# Substitutions in a nanobody against Sphingomonas RelE

An arginine on one helix stood out at this site, since the modelled starting nanobody (VHH) met it with both a salt bridge and a backbone hydrogen bond. The target was the addiction module toxin RelE from Sphingomonas.

Target sequence: MSRIDWTVPALEDLRAIDRWLHKNATPDVAVSIITRIRARARFLEDFPHGGRPHRDGLRILRVIGTSYLIRYRIVADAVQVLRVHHEREDWFVEP

Starting nanobody: EVQLVESGGGLVQPGGSLRLSCAASGFTIGLYSMSWVRQAPGKGLEWVSYIAGFDGYTNYADSVKGRFTISRDNSKNTLYLQMNSLRAEDTASYYCAREHYITDAFDVWGQGTLVTVSS

Computed backbone of the complex, before any changes:
């Protein structure tokens, strides 16, 4: 079982998603989406290779039921969540 | 106003059962991760159980696993803790708490309900 480490950029992505959803949808939708993203990341505790391979040892996990993707990597005994972004957005982060 | 109100505590004999309720108002309980936390007289807080928002994933402290069951009823906006096979060491004030969906810190607490397990 791997520890889930949220990077500062990933937490800021959650805050940005929250702000956008409060403005463009409802507070309940914002809570629902963020909760789903965090629940999906928890899946990686038991299944760190559950996301598809991406370049340079990175991995991408789809948040089922949403349009969001989790970009992460496996480092020692942890899953490091690097970014959370919409599937139609190309948010590139150099580690 | 966001509130959590616990009920269902009382005096029970060892081996007995109780069901605690936590009524939520001002928010939709099924969207948030919720916990039961207890405090024995003169002791610190001890986390008891957790139910995740959305998917309803549950987890339990080892001291209660197999004896306690957390659940929720979204139509009543209420969280439950079914406590079976109660022991003297389960004597405590029981609180429900809401987890903030971004920070995971407990941001809303109920006032607690007292459970006393005594012969």
């Amino acid at each position: 079982m791997s520890r889930i480490d949220w990077t500062v950029p990933a937490l800021e992505d959650l805050r940005a998603i929250d702000r956008w959803l409060h403005k463009n949808a409802t507070p309940d939708v914002a809570v629902s989406i963020i909760t789903r993203i965090r629940a999906r990341a928890r899946f990686l505790e038991d299944f760190p290779h559950g996301g598809r391979p991406h370049r340079d040892g990175l991995r991408i996990l789809r948040v089922i039921g949403t349009s969001y993707l989790i970009r992460y990597r496996i480092v020692a005994d942890a899953v490091q969540v690097l970014r959370v972004h919409h599937e139609r957005e190309d948010w590139f982060v150099e580690p | 106003e966001v509130q959590l109100v616990e009920s269902g505590g009382g005096l029970v004999q060892p081996g007995g059962s109780l069901r605690l309720s936590c009524a939520a108002s001002g928010f939709t309980i099924g969207l948030y991760s919720m916990s039961w936390v207890r405090q024995a007289p003169g002791k610190g807080l001890e986390w008891v159980s957790y139910i995740a928002g959305f998917d309803g994933y549950t987890n339990y402290a080892d001291s209660v696993k197999g004896r306690f069951t957390i659940s929720r009823d979204n139509s009543k906006n209420t969280l439950y803790l079914q406590m079976n096979s109660l022991r003297a060491e389960d004597t405590a004030s029981y609180y429900c708490a809401r987890e903030h969906y971004i920070t995971d810190a407990f941001d809303v607490w109920g006032q607690g309900t007292l459970v006393t397990v005594s012969s």

Nothing was measured in a lab, so every structure and outcome here is a computed prediction. Nanobody numbering is sequential along the chain.

That arginine was the target's R38, held by the binder's D104 and the backbone of I102. Each trial was compared with the parent sequence, meaning the best design up to that point.

## Trial 1: F106P

The binder's F106, in CDR3, had no steady target contact. When F106P was introduced, the predicted complex was about as tight as before. Proline made no contact either, which probably explains the tolerance, and it was not kept.

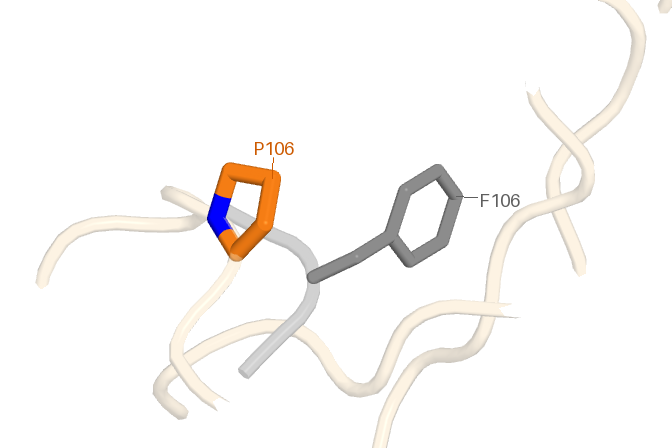
F106P, with no target residue near enough to draw; close-ups show old side chains in gray, new ones in orange and target residues in blue. Throughout, dashed lines are the polar contacts of just the one model drawn; the description keeps to bonds found in a majority of the models.

## Trial 2: F54D, Y57R, Y101F

In CDR2, F54 lay against target R36 and Y57 grazed R42. In CDR3, Y101 hydrogen-bonded to target D18 and rested on D18, V31 and I34. Swapping in all three left a weaker predicted binder. No reliable pose emerged. Losing the Y101 hydroxyl may have mattered, but its effect was not isolated.

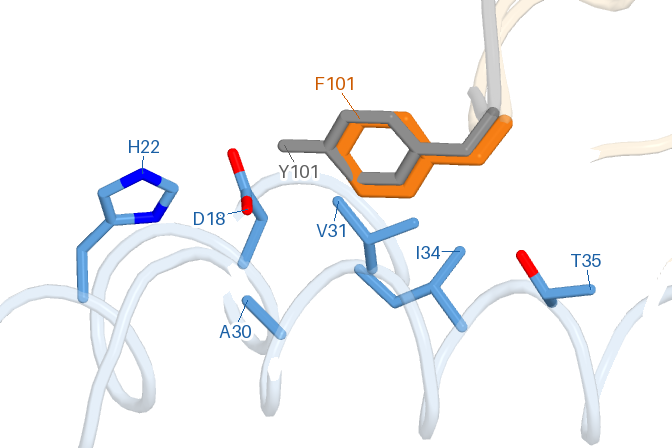
Y101F with target D18, H22, V31 and I34.

## Trial 3: Y101W

This changed only the tyrosine that bridged target D18 and the nonpolar V31 and I34. In predicted binding, Y101W made the binder inferior to the parent sequence. The pose was again uncertain. Tryptophan is bulkier and has no hydroxyl, so it may have fitted this mixed surface poorly.

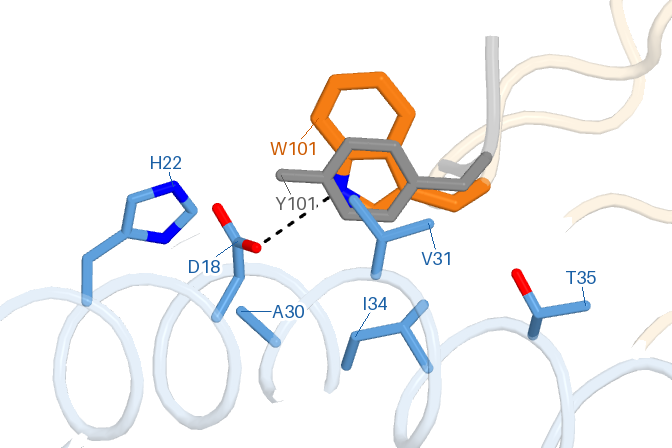
Y101W with target D18, H22, V31 and I34.

## Trial 4: S33F, D104L

S33, in CDR1, had no lasting contact, while D104 formed the salt bridge with target R38. The model suggested that the pair enhanced recognition, and it became the parent sequence.

F33 covered target T35, R38, A39 and R42, and L104 reached W6 and R38. The binder's Y50 also engaged R42 and E45. Added nonpolar burial, including the arginines' aliphatic stems, apparently outweighed losing two salt bridges (D104 to R38, D55 to R42) and the I102 backbone bond.

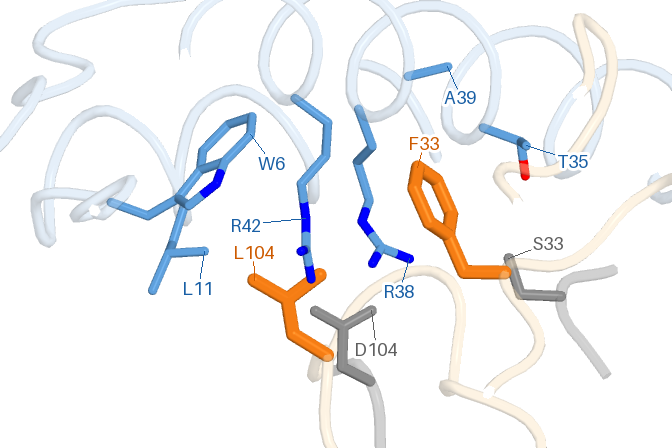
S33F and D104L with target W6, T35, R38, A39 and R42.

## Trial 5: F33N, F54I

F33 spanned target T35, R38, A39 and R42, and F54 touched R36. With F33N and F54I, predicted affinity stayed about where it was, so the parent sequence stood. N33 only brushed T35 and R42, but I54 spread across S32, T35 and R36, and the I102 backbone bond returned. These gains may have offset the missing ring.

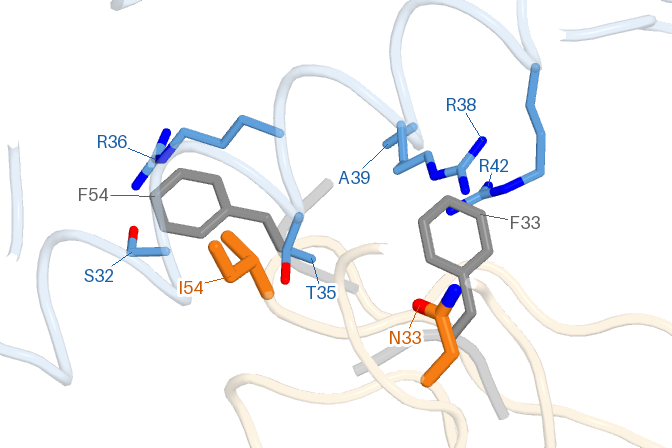
F33N and F54I with target S32, T35, R36 and R42.

## Trial 6: F33Q, G53Y

Near the F33 ring, CDR2's G53 just skimmed target T35 and A39. When these substitutions were introduced, the predicted complex was far weaker. Q33 lost steady contact, while Y53 occupied T35, R38 and A39. The binder's Y50 and Y57 let go of E45 and D46, suggesting that a ring placed here disturbed CDR2.

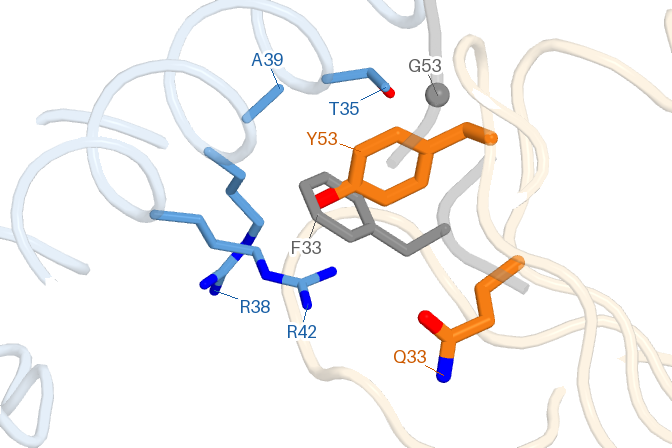
G53Y and F33Q with target T35, R38, A39 and R42.

## Trial 7: G53S, Y57N, H100G

G53 sat close to target T35 and A39, Y57 hydrogen-bonded to D46, and the backbone of CDR3's H100 bonded to R38. Swapping in this set gave a weaker predicted binder. S53 gained hydrogen bonds to T35 and G100 kept the backbone bond, but N57 made no steady contact. Losing the link to D46, along with some packing by F33 and I102, probably cost more than serine returned.

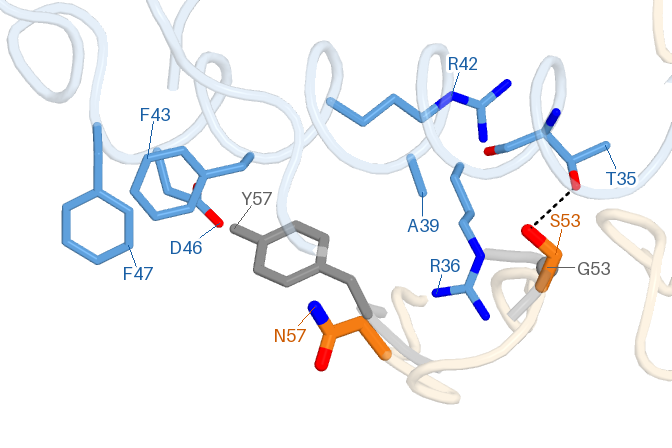
G53S and Y57N with target T35, A39, R42 and D46.

## Trial 8: Y57D, N59S, L104K

Y57 bonded to target D46, N59 in CDR2 bonded to E45 and D46 and touched M1, and L104 leaned on W6 and R38. These substitutions made the binder far inferior to the parent sequence in predicted binding. D57 and S59 both disengaged, and K104 sat near the positive R38 and R42. Charge mismatch at both the acidic and basic patches was a plausible cause.

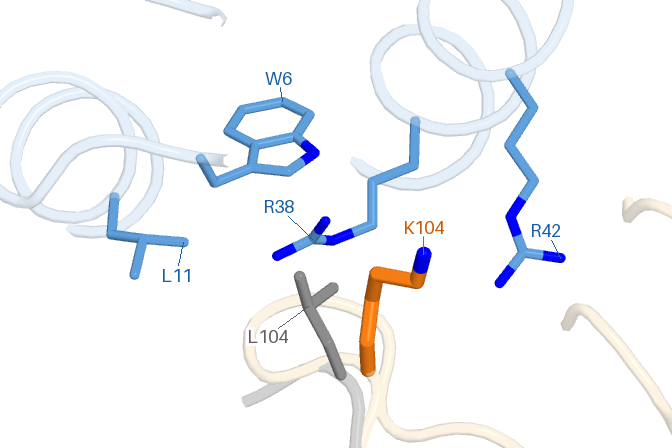
L104K with target W6, L11, R38 and R42.

## Trial 9: L31Q, F33L, F54T

L31, in CDR1, contacted target V31 and S32 and made a backbone bond to T35. F33 covered T35, R38, A39 and R42, and F54 met R36. The model suggested that the trio greatly hindered recognition. It gave no trustworthy pose, perhaps because three nonpolar contacts along one helix were reduced together.

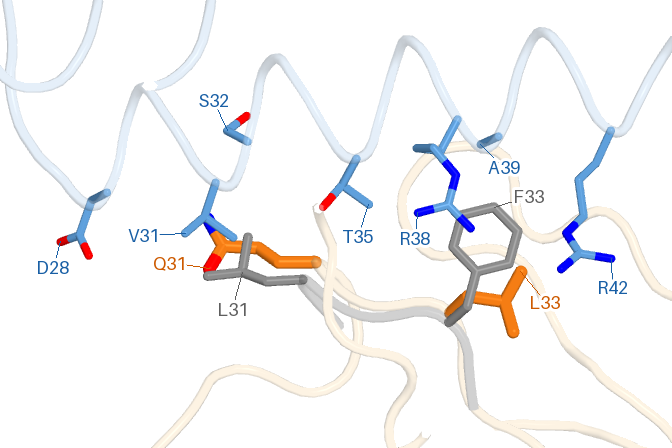
F33L and L31Q with target V31, S32, T35 and R38.

## Trial 10: E99Q, Y101L

E99, in CDR3, formed salt bridges with target R38 and R42, and Y101 held D18, V31 and I34. With E99Q and Y101L, predicted affinity fell sharply. No dependable pose remained. Removing either the countercharge or the tyrosine could have been responsible.

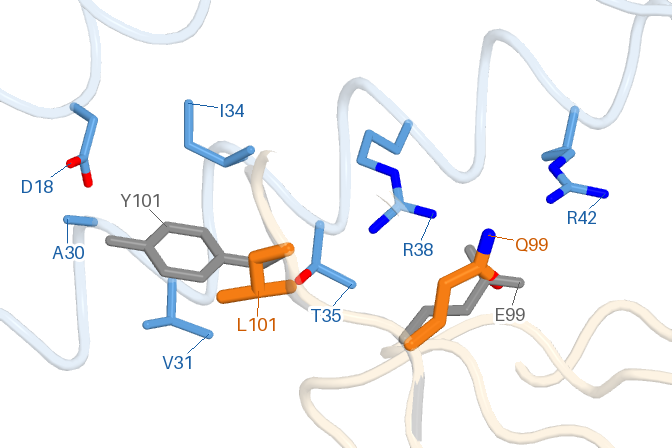
Y101L and E99Q, laid onto the parent sequence's pose, with target D18, I34, R38 and R42.

## Trial 11: F54Y, Y57K, L104W

F54 rested on target R36, Y57 bonded to D46, and L104 touched W6 and R38. When all three substitutions were introduced, the predicted complex was tighter, and this became the parent sequence.

Y54 added a hydrogen bond to R36, and K57 formed salt bridges with E45 and D46. W104 extended across W6, L11, L14 and R38, a largely nonpolar surface suited to a broad ring. The binder's Y50 left E45 and hydrogen-bonded to R42. Each substitution plausibly helped, though none was tried alone.

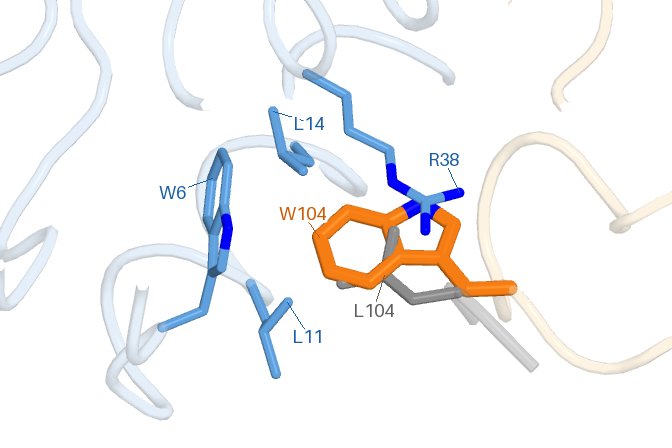
L104W with target W6, L11, L14 and R38.

## Trial 12: F33Y, Y50F, W104H

F33 lay over target T35, R38, A39 and R42, CDR2's Y50 bonded to R42, and W104 covered W6, L11, L14 and R38. Swapping in these rings left a much weaker predicted binder, with no convincing pose. Aromatic character alone seemed insufficient, so ring size or polarity probably mattered somewhere among the three.

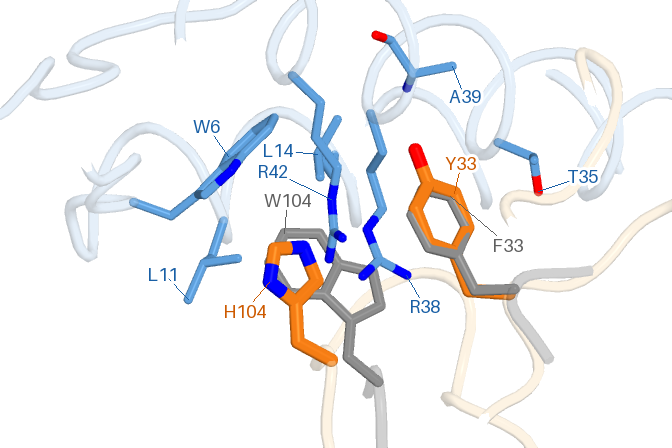
F33Y and W104H with target W6, L11, L14, T35 and R38.

## Trial 13: Y50I, Y54F, I102N

Y50 and Y54 hydrogen-bonded to target R42 and R36 respectively, while I102 in CDR3 pressed on D18 and I34. In predicted binding, this set was far inferior to the parent sequence. I50 hardly reached R42, F54 kept its packing without the hydrogen bond, and N102 retained only I34. New backbone bonds from H100 and Y101 to R38 apparently could not compensate.

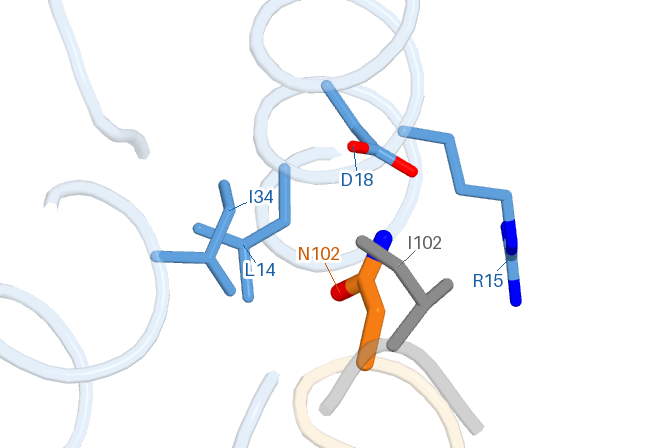
I102N with target L14, R15, D18 and I34.

## Trial 14: Y50R

Y50 both rested on and hydrogen-bonded to target R42. The model suggested that Y50R enhanced recognition, making it the new parent sequence. R50 sat close to the like-charged R38 and R42, the binder's K57 also came near R42, and N59 gained a hydrogen bond to it. That bond may have helped, but the contacts did not really explain the gain.

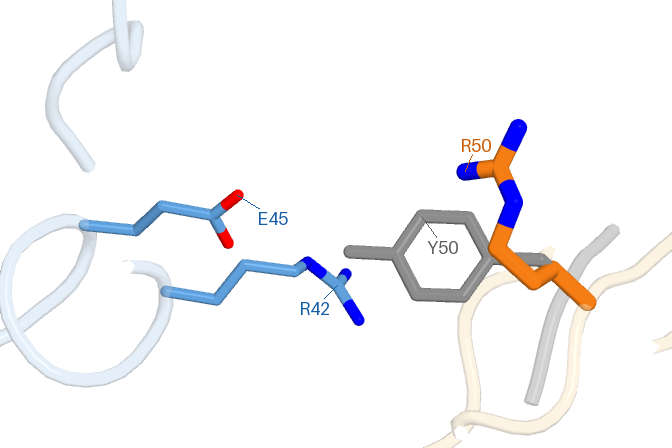
Y50R with target R42 and E45.

## Trial 15: F33P, Y54S, W104F

F33 contacted target T35, R38, A39 and R42, Y54 held R36, and W104 spanned W6, L11, L14 and R38. With these substitutions, predicted affinity dropped steeply. The model could not settle on a pose. All three side chains shrank, so lost packing was the likely cause.

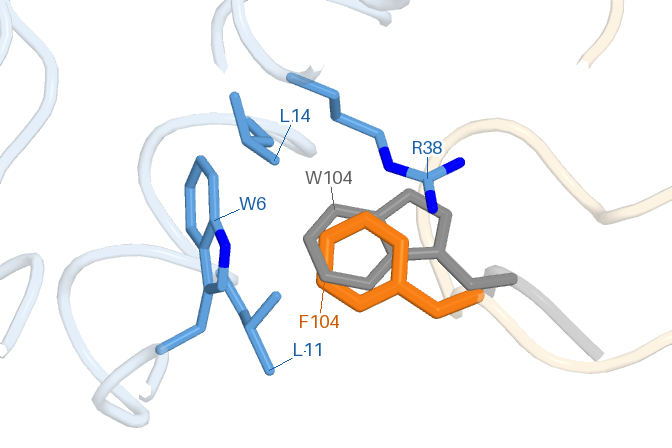
W104F with target W6, L11, L14 and R38.

## Trial 16: F33E, W104E

F33 and W104 both packed against target R38 and its surroundings. When F33E and W104E were introduced, the predicted complex was far weaker. E33 formed a salt bridge with R42, and E104 with R38 and R42, but contact with W6, L11 and L14 vanished, and K57 lost E45. Charge pairing seemed a poor replacement for buried rings.

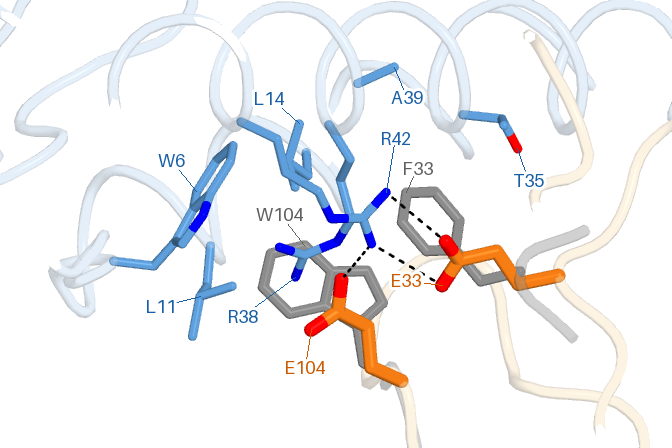
W104E and F33E with target W6, L11, L14, R38 and R42.

## The final design

The best design came from trial 14. It carried S33F, Y50R, F54Y, Y57K and D104W, had a confidently modelled interface, and was predicted to bind far better than the start.

Final nanobody: EVQLVESGGGLVQPGGSLRLSCAASGFTIGLYFMSWVRQAPGKGLEWVSRIAGYDGKTNYADSVKGRFTISRDNSKNTLYLQMNSLRAEDTASYYCAREHYITWAFDVWGQGTLVTVSS

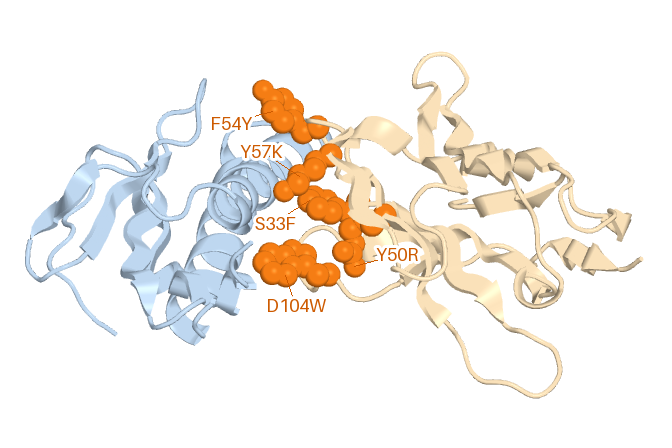
The final complex, with the target pale blue, the binder pale orange and the side chains that differ from the start as orange spheres.

## What this target wants

The predictions favored nonpolar cover around the target's R38, with tryptophan at binder position 104 reaching W6, L11 and L14. Phenylalanine at 33 suited T35, A39 and the arginine stems, although asparagine was tolerated alongside F54I. Y101 was best left on target D18, V31 and I34, with binder L31 and I102 packing nearby.

Among polar contacts, the predictions favored designs with E99 facing target R38, Y54 bonding to R36, K57 meeting E45 and D46, and N59 bonding to R42. Arginine at 50 helped on its own, for unclear reasons.

The predictions disfavored replacing Y101, putting bulk at 53, shortening 57 or making it acidic, and trading the packing at 33 and 104 for charges. Apart from Y101W, those warnings came from combined substitutions, so the blame on any one position remains an inference.